The starting design was a 65-residue minibinder that laid two helices across the β-strands of an archaeal UBC core domain-containing protein and reached into the neighbouring loops.

Target sequence: MPWLPEAIWKRRLESELVLMSESNSGSFSCSADKTVYEIVLNGPGLSKEGGTVSKRGTHLVRVLLKREFPYAGGIEVTWLSPIFHPNIRSEDGKVCIKLINQWAEGQTVKQVVDALKQLLENPNPASPLNHEAADYFEANPNALNFAEPPAFRKPRIVG

Starting design: NDEPLTDPQWSAFFRAMAAGLMRAESRFSGEDMATAEEFLRRQGRAQTLAEAFEIYREFMELLAR

Backbone model:
């Protein structure tokens, strides 16, 4: 598999960090060698714990830039926080790059983050990595309440 | 202490704050959430242990309210 020369690859990693630092793509931190990003995403998502499906608004993801980057297969995305989503593998949090394949040509971390926000908000049950979640979203098409951000809601005190 | 952050220190501070936010988000107003996100942005850009620790300390005070 062809690779960039190491010096060119490292310069590309540096430019990715500059682009991410200049963008407002959310809160993130990056490893010293600039190959690993940990990124907090905000948006409507679900988790499932003990059979209970719950809404979550804050998510932690990892983006790994492999030695093959920026070529195909050079980006690995892992959902680190709990998630119940048709396109995120339940056992290890892996996100299938092929499902959001349009960012392969740009292959910037910023574009990956934008695509992950789109995927979070727009689950696709037709080609699932998590079949249980796919069934859930087909049965509950408004599960993420996509029409509006939730108004601020507090539990009502009864009594 | 203005020593550069190591990868274990960097990830530990950021992950601890992210986990704390996830546990606290149902209790937070929109204003508290915006404040917490700003701490996370500052932490992700911290370059020294002293910076990272001070940001973490302030964030933990927010969580303890």
């Amino acid at each position: 598999m062809p690779w960039l020369p190491e010096a060119i690859w490292k310069r590309r990693l540096e430019s990715e960090l500059v682009l991410m630092s200049e963008s407002n793509s959310g809160s993130f931190s990056c490893s010293a060698d600039k190959t690993v990003y940990e990124i907090v995403l905000n948006g409507p998502g679900l988790s499932k714990e003990g059979g209970t499906v719950s809404k979550r608004g804050t998510h932690l993801v990892r983006v790994l830039l492999k030695r093959e980057f920026p070529y195909a297969g050079g980006i690995e995305v892992t959902w680190l926080s709990p998630i119940f989503h048709p396109n995120i593998r339940s056992e290890d949090g892996k996100v299938c790059i092929k499902l959001i394949n349009q960012w392969a040509e740009g292959q910037t971390v910023k574009q990956v983050v934008d695509a992950l926000k789109q995927l979070l908000e727009n689950p696709n049950p037709a080609s699932p990595l998590n079949h249980e979640a796919a069934d859930y979203f087909e049965a509950n098409p408004n599960a993420l309440n996509f029409a509006e951000p939730p108004a601020f809601r507090k539990p009502r005190i009864v009594g | 202490n203005d020593e550069p952050l190591t990868d274990p220190q960097w990830s530990a501070f950021f992950r601890a704050m992210a986990a704390g936010l996830m546990r606290a988000e149902s209790r937070f107003s929109g204003e508290d959430m915006a404040t917490a996100e700003e701490f996370l942005r500052r932490q992700g850009r911290a370059q020294t242990l002293a910076e990272a620790f001070e940001i973490y300390r302030e964030f933990m005070e927010l969580l303890a309210r």

The binder's first helix supplied most of the interface, with Trp10, Phe14, Leu21 and Met22 resting on the target among several polar contacts. Its Phe14 sat against a patch that included the target's Phe28, Val40 and Leu60, while its Arg15 formed a salt bridge with the target's Glu38. The second helix ran past the target's Ser27, Phe28, Val40 and Asn42. All structures and binding outcomes here were computed, not measured. Each design was made from the running best and compared with it.

The first design carried Gly44→Trp, and its predicted affinity for the target worsened. Gly44, in the second helix, had only grazed the target's Phe28 and Ser29. With tryptophan there, the binder could not be placed reliably on the target. The largest side chain probably needed more room than this spot offered.

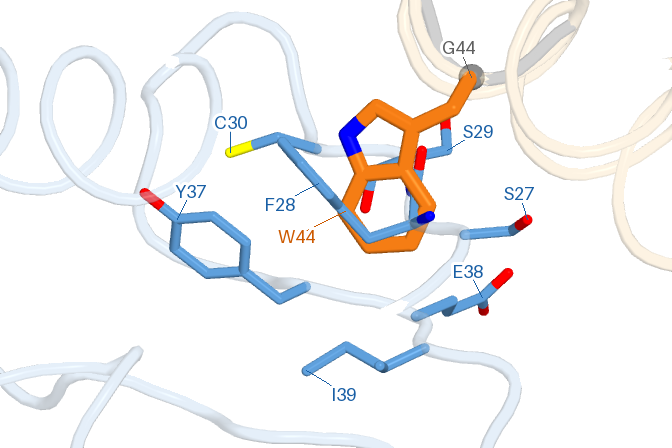
Gly44→Trp overlaid on the earlier pose, with the old side chain in gray, the new one in orange and target residues, including Phe28 and Ser29, in blue. These views use one predicted model apiece and draw its polar contacts as dashes; only those that persist from model to model count as bonds in the text.

Swapping in Arg45→Ala left a weaker predicted binder. The arginine, also in the second helix, had leaned against the target's Phe28, and the alanine variant had no dependable pose. Arginine's long side chain can cover an aromatic ring that a lone methyl group probably could not reach.

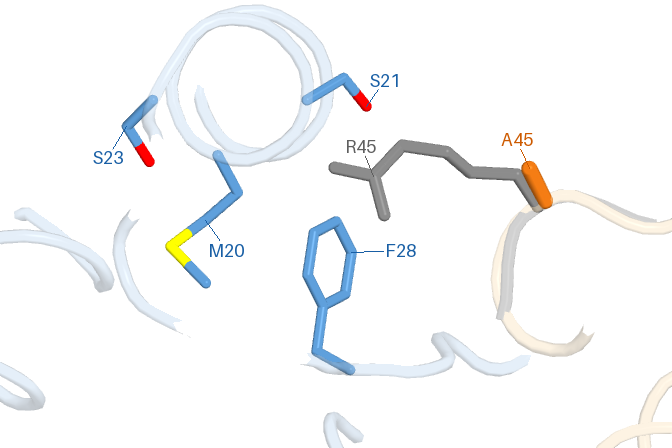
Arg45→Ala overlaid on the earlier pose, near the target's Met20, Ser21, Ser23 and Phe28.

The computed verdict on Glu25→Lys was reduced binding. Near the end of the first helix, Glu25 had hydrogen-bonded to the backbone of the target's Gly57 and Thr58, and to the Thr58 side chain. No clear arrangement emerged with lysine, which donates hydrogen bonds and presumably could not stand in for an acceptor.

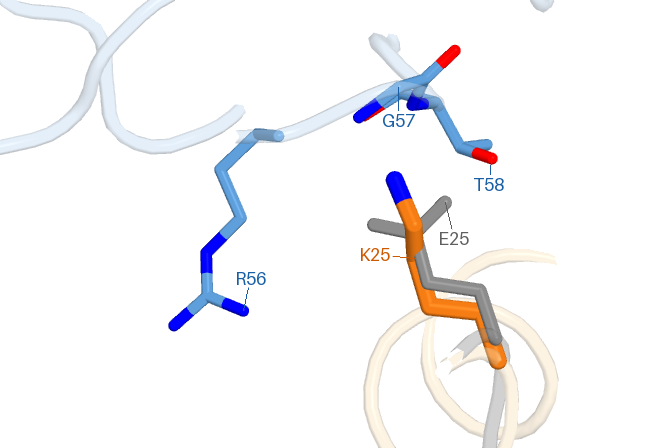
Glu25→Lys laid onto the earlier pose, beside the target's Arg56, Gly57 and Thr58.

After Leu21→Ala, modelled binding deteriorated. This first-helix leucine had rested on the target's Thr58, and trimming it left the binder's position uncertain. Threonine carries a methyl group as well as a hydroxyl, so it may have benefited from leucine's nonpolar cover.

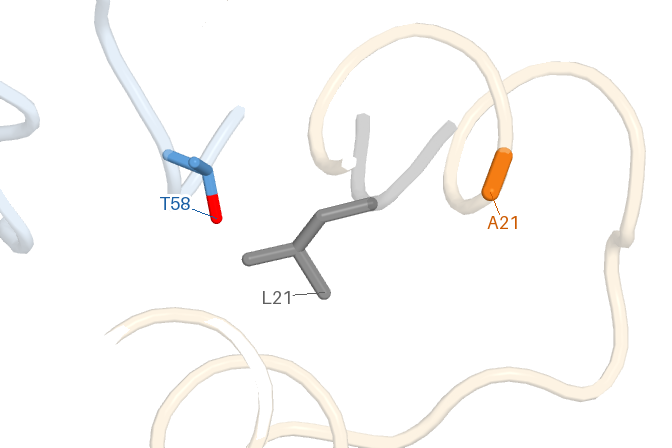
Leu21→Ala overlaid on the earlier pose, with the target's Thr58.

The Arg41→Ser variant was predicted to bind more strongly. In the second helix, arginine had simply lain against the target's Ser27, whereas serine formed a hydrogen bond with it. A short polar group apparently suited this loop better than a long, flexible, charged one. The change was kept, and this design became the running best.

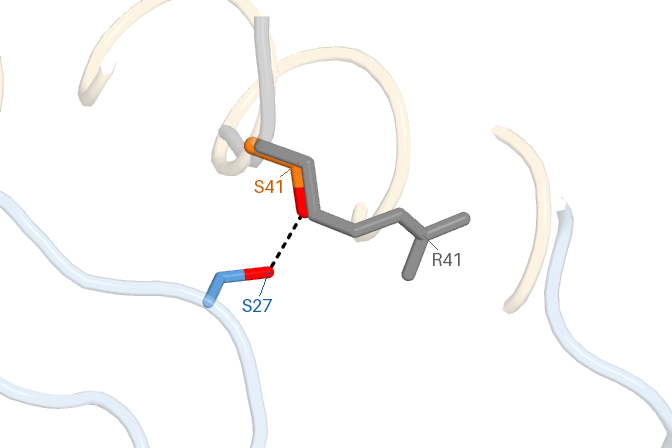
Arg41→Ser beside the target's Ser27.

Next came Glu37→Asn, and predicted affinity improved greatly. Both residues at this second-helix position bonded through the backbone to the target's Ser27 and also hydrogen-bonded to its Asn42, so the contacts alone did not explain the gain. Perhaps the shorter, neutral amide made the same link with better geometry or shed its water more easily. Asn37 joined Ser41 in the running best.

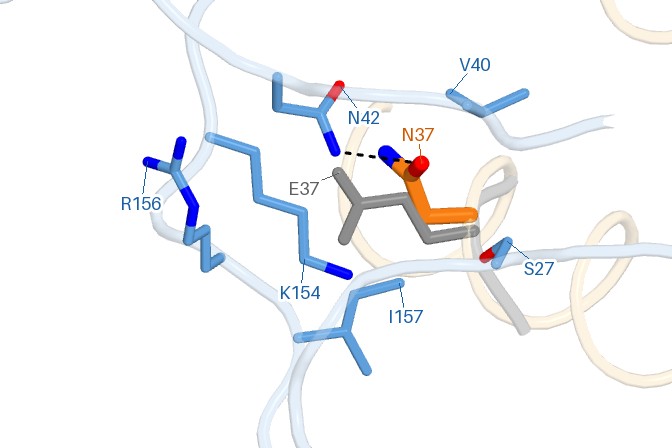
Glu37→Asn among target residues including Ser27, Val40 and Asn42.

Putting in Asn37→Thr weakened predicted binding. Threonine preserved the backbone bond to the target's Ser27 but lost the hydrogen bond to its Asn42. Both glutamate and asparagine had made that link, which suggested that threonine's hydroxyl sat too close to the helix to reach. Asn37 stayed.

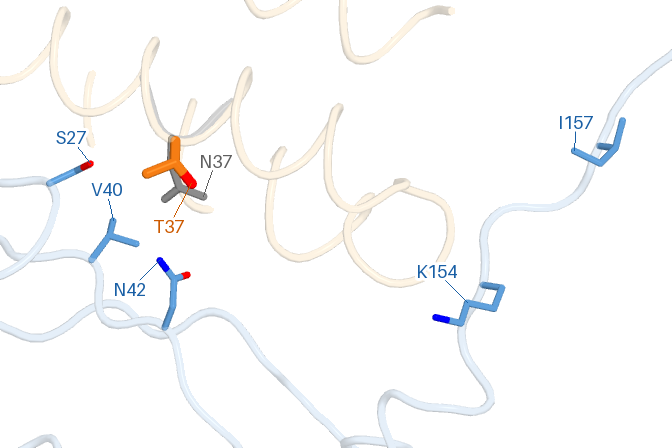
Asn37→Thr with target residues including Ser27, Val40 and Asn42.

For Ser29→Leu, in a loop of the binder, the computed verdict was reduced binding. The serine had only brushed the target's Ala151, and leucine found no lasting partner. Elsewhere, the binder's Asp7 lost its contact with the target's Ser31 and its hydrogen bond to the backbone of Ala32. The loop change may have shifted how the helices sat.

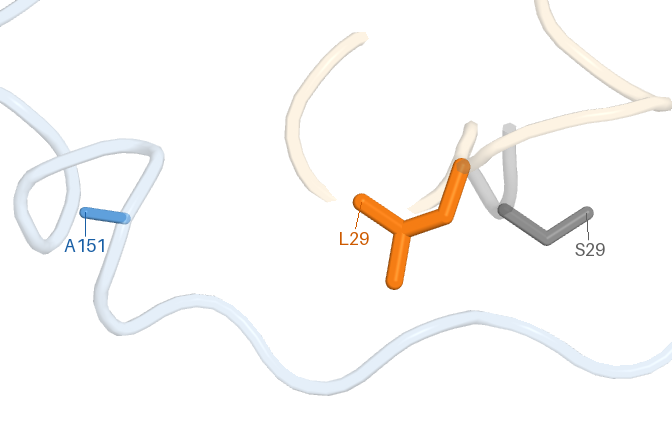
The binder's Ser29→Leu change, with the target's Ala151.

Modelled binding after Phe28→Met, in the same binder loop, remained comparable. The phenylalanine had made only glancing contact with the target's Ala151, and methionine made none consistently. The binder's Asp7 again lost its packing against the target's Ser31, but this time kept its hydrogen bond. The loop side chain seemed to contribute little, and the running best retained Phe28.

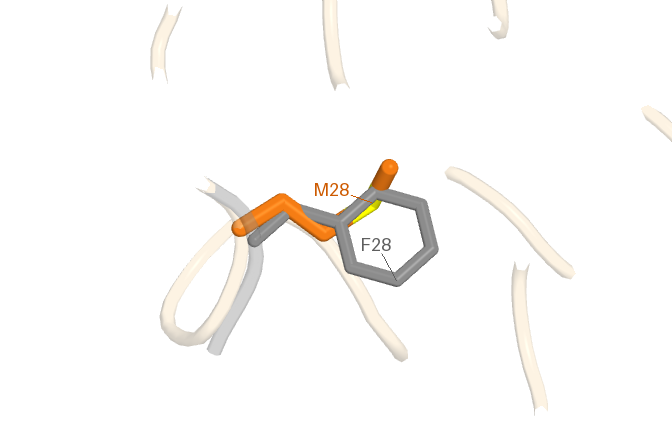
The binder's Phe28→Met change, with no target residue close enough to be drawn.

The Leu40→Gly variant was predicted to bind far less strongly. Leu40 had given the second helix a hydrophobic contact with the target's Val40, and without it no reliable pose was found. Glycine removes the side chain and also tends to loosen helices, so either effect could have contributed.

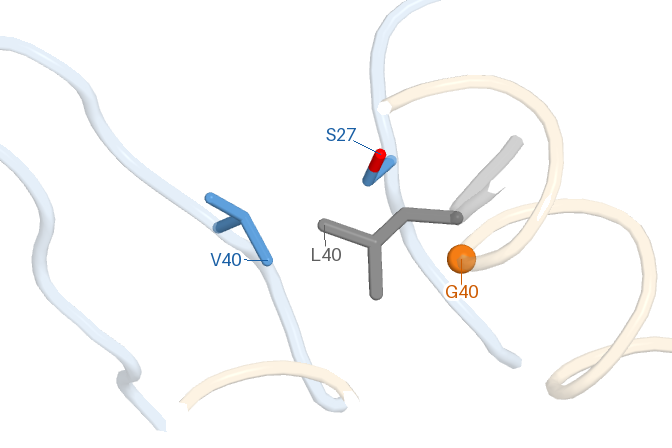
Leu40→Gly near the target's Ser27 and Val40.

With Asp7→Leu, predicted affinity fell sharply. At the start of the first helix, aspartate had sat against the target's Ser31 and hydrogen-bonded to the backbone of its Ala32. The leucine variant could not be positioned with confidence. A hydrocarbon side chain cannot make that bond, which probably helped fasten this end of the helix.

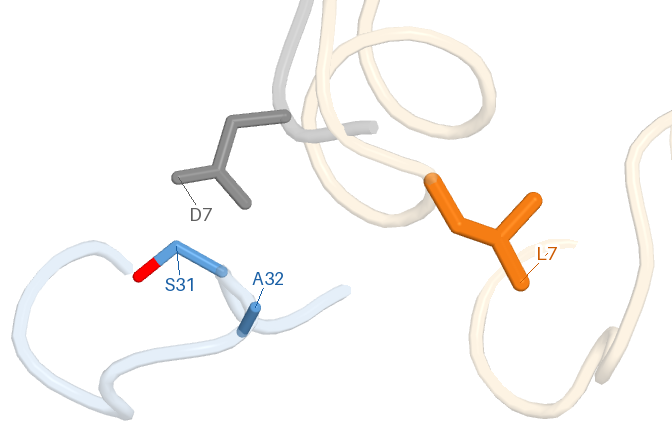
Asp7→Leu laid onto the earlier pose, beside the target's Ser31 and Ala32.

Swapping in Ser11→Tyr gave a design expected to bind more weakly. This first-helix serine had hydrogen-bonded to the target's Glu38, while tyrosine instead pressed against Val36 and Glu38. The binder's Trp10 also lost touch with that glutamate, and its Ala18 with the target's Leu60. The bulky ring seemed to gain its own contacts at the expense of a hydrogen bond and its neighbours' fit.

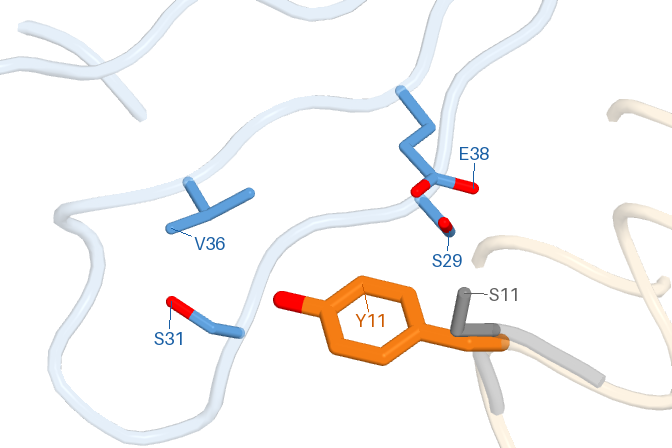
Ser11→Tyr with the target's Ser29, Ser31, Val36 and Glu38.

The verdict on Met22→Arg was greatly reduced binding in the prediction. From the first helix, methionine had nestled among the target's Thr58, His59, Leu60 and Ser81. Arginine yielded no trustworthy pose. Although it too is long and flexible, its bulky charged tip was probably hard to accommodate where a nonpolar chain had fitted.

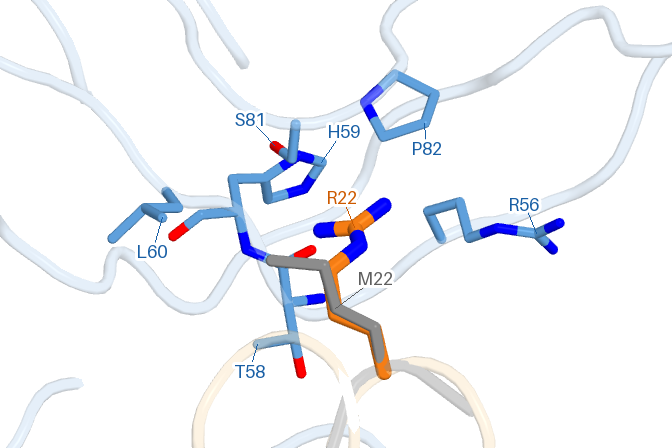
Met22→Arg overlaid on the earlier pose, among target residues including Thr58, His59, Leu60 and Ser81.

After Leu21→Ser, modelled binding deteriorated severely. Leucine had again been covering the target's Thr58, and as with alanine, the variant had no well-defined placement. Together, these designs suggested that the position needed a sizeable nonpolar side chain. They were compared with different running bests, however, so the larger drop did not show that serine was worse than alanine.

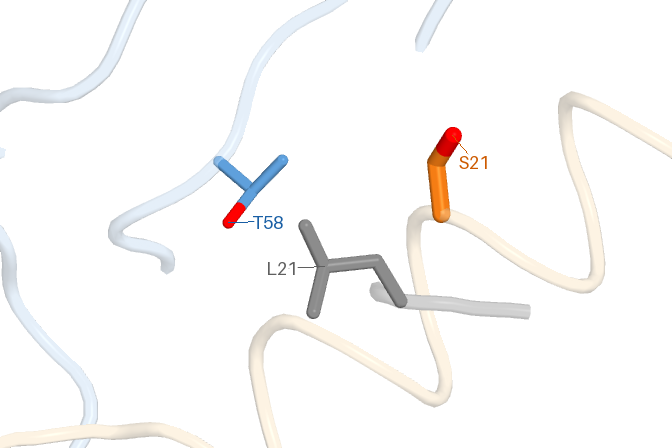
Leu21→Ser laid onto the earlier pose, next to the target's Thr58.

The Glu25→Asp variant was expected to bind much less strongly. Glutamate had both touched and hydrogen-bonded to the target's Gly57 and Thr58, whereas aspartate left the pose unresolved. Aspartate keeps the charge but is one methylene group shorter. Taken with the lysine result, this implied that the site required both an acceptor and enough length to deliver it.

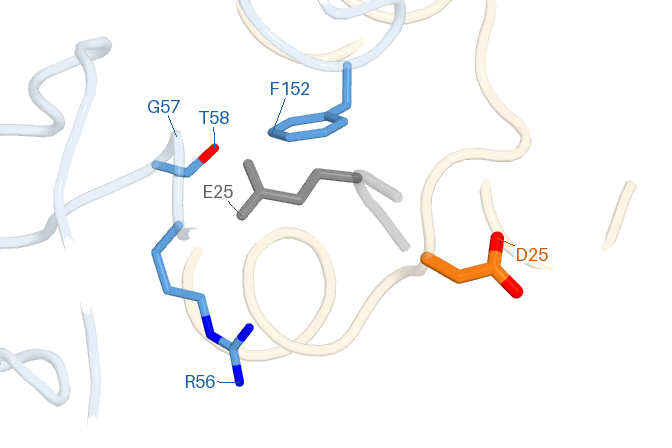
Glu25→Asp overlaid on the earlier pose, with the target's Arg56, Gly57, Thr58 and Phe152.

With Trp10→Arg, predicted affinity improved greatly. In the first helix, tryptophan had spread across the target's Ser29, Cys30, Ser31 and Glu38, while arginine rested only on Ser29. That smaller footprint did not explain the gain. A flexible, positive side chain may have suited this largely polar surface near the target's Glu38, though no salt bridge from Arg10 appeared. The change was kept.

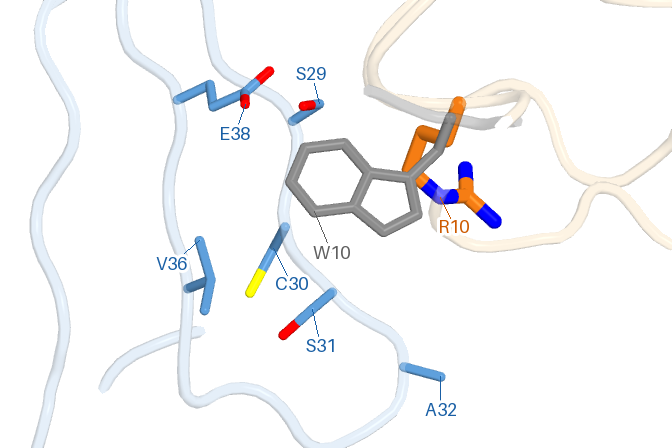
Trp10→Arg with target residues including Ser29, Cys30, Ser31 and Glu38.

The best design overall carried Trp10→Arg + Glu37→Asn + Arg41→Ser. It had a confidently modelled interface and was predicted to bind far better than the starting design.

Final design: NDEPLTDPQRSAFFRAMAAGLMRAESRFSGEDMATANEFLSRQGRAQTLAEAFEIYREFMELLAR

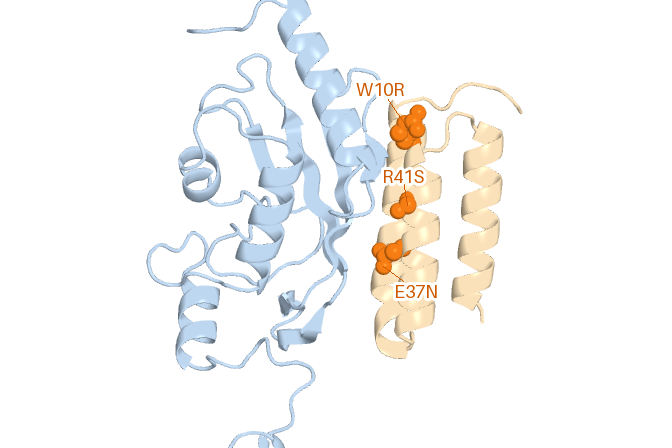
The whole final complex, with the target in pale blue, the binder in pale orange and the changed side chains Arg10, Asn37 and Ser41 as orange spheres.

Against this target, the predictions favored nonpolar side chains over the strands: the binder's Leu21 on the target's Thr58, its Met22 beside the target's His59 and Leu60, and its Leu40 on the target's Val40. They also favored the binder's long Arg45 against the target's Phe28. The binder's Phe14 and Arg15 remained in the interface, but neither was varied, so their importance went untested.

Around that packing, the predictions favored polar groups of suitable reach. On the binder, these were Asp7 and the full length of Glu25 for bonding to the target's backbone, a small Ser11 for the target's Glu38, Asn37 for its Asn42 and Ser41 for its Ser27, with arginine preferred to tryptophan at position 10. They disfavored bulky rings at binder positions 11 and 44, leucine at 7 or 29, positive charge at 22 or 25, threonine at 37, and shorter side chains at 21, 25, 40 and 45.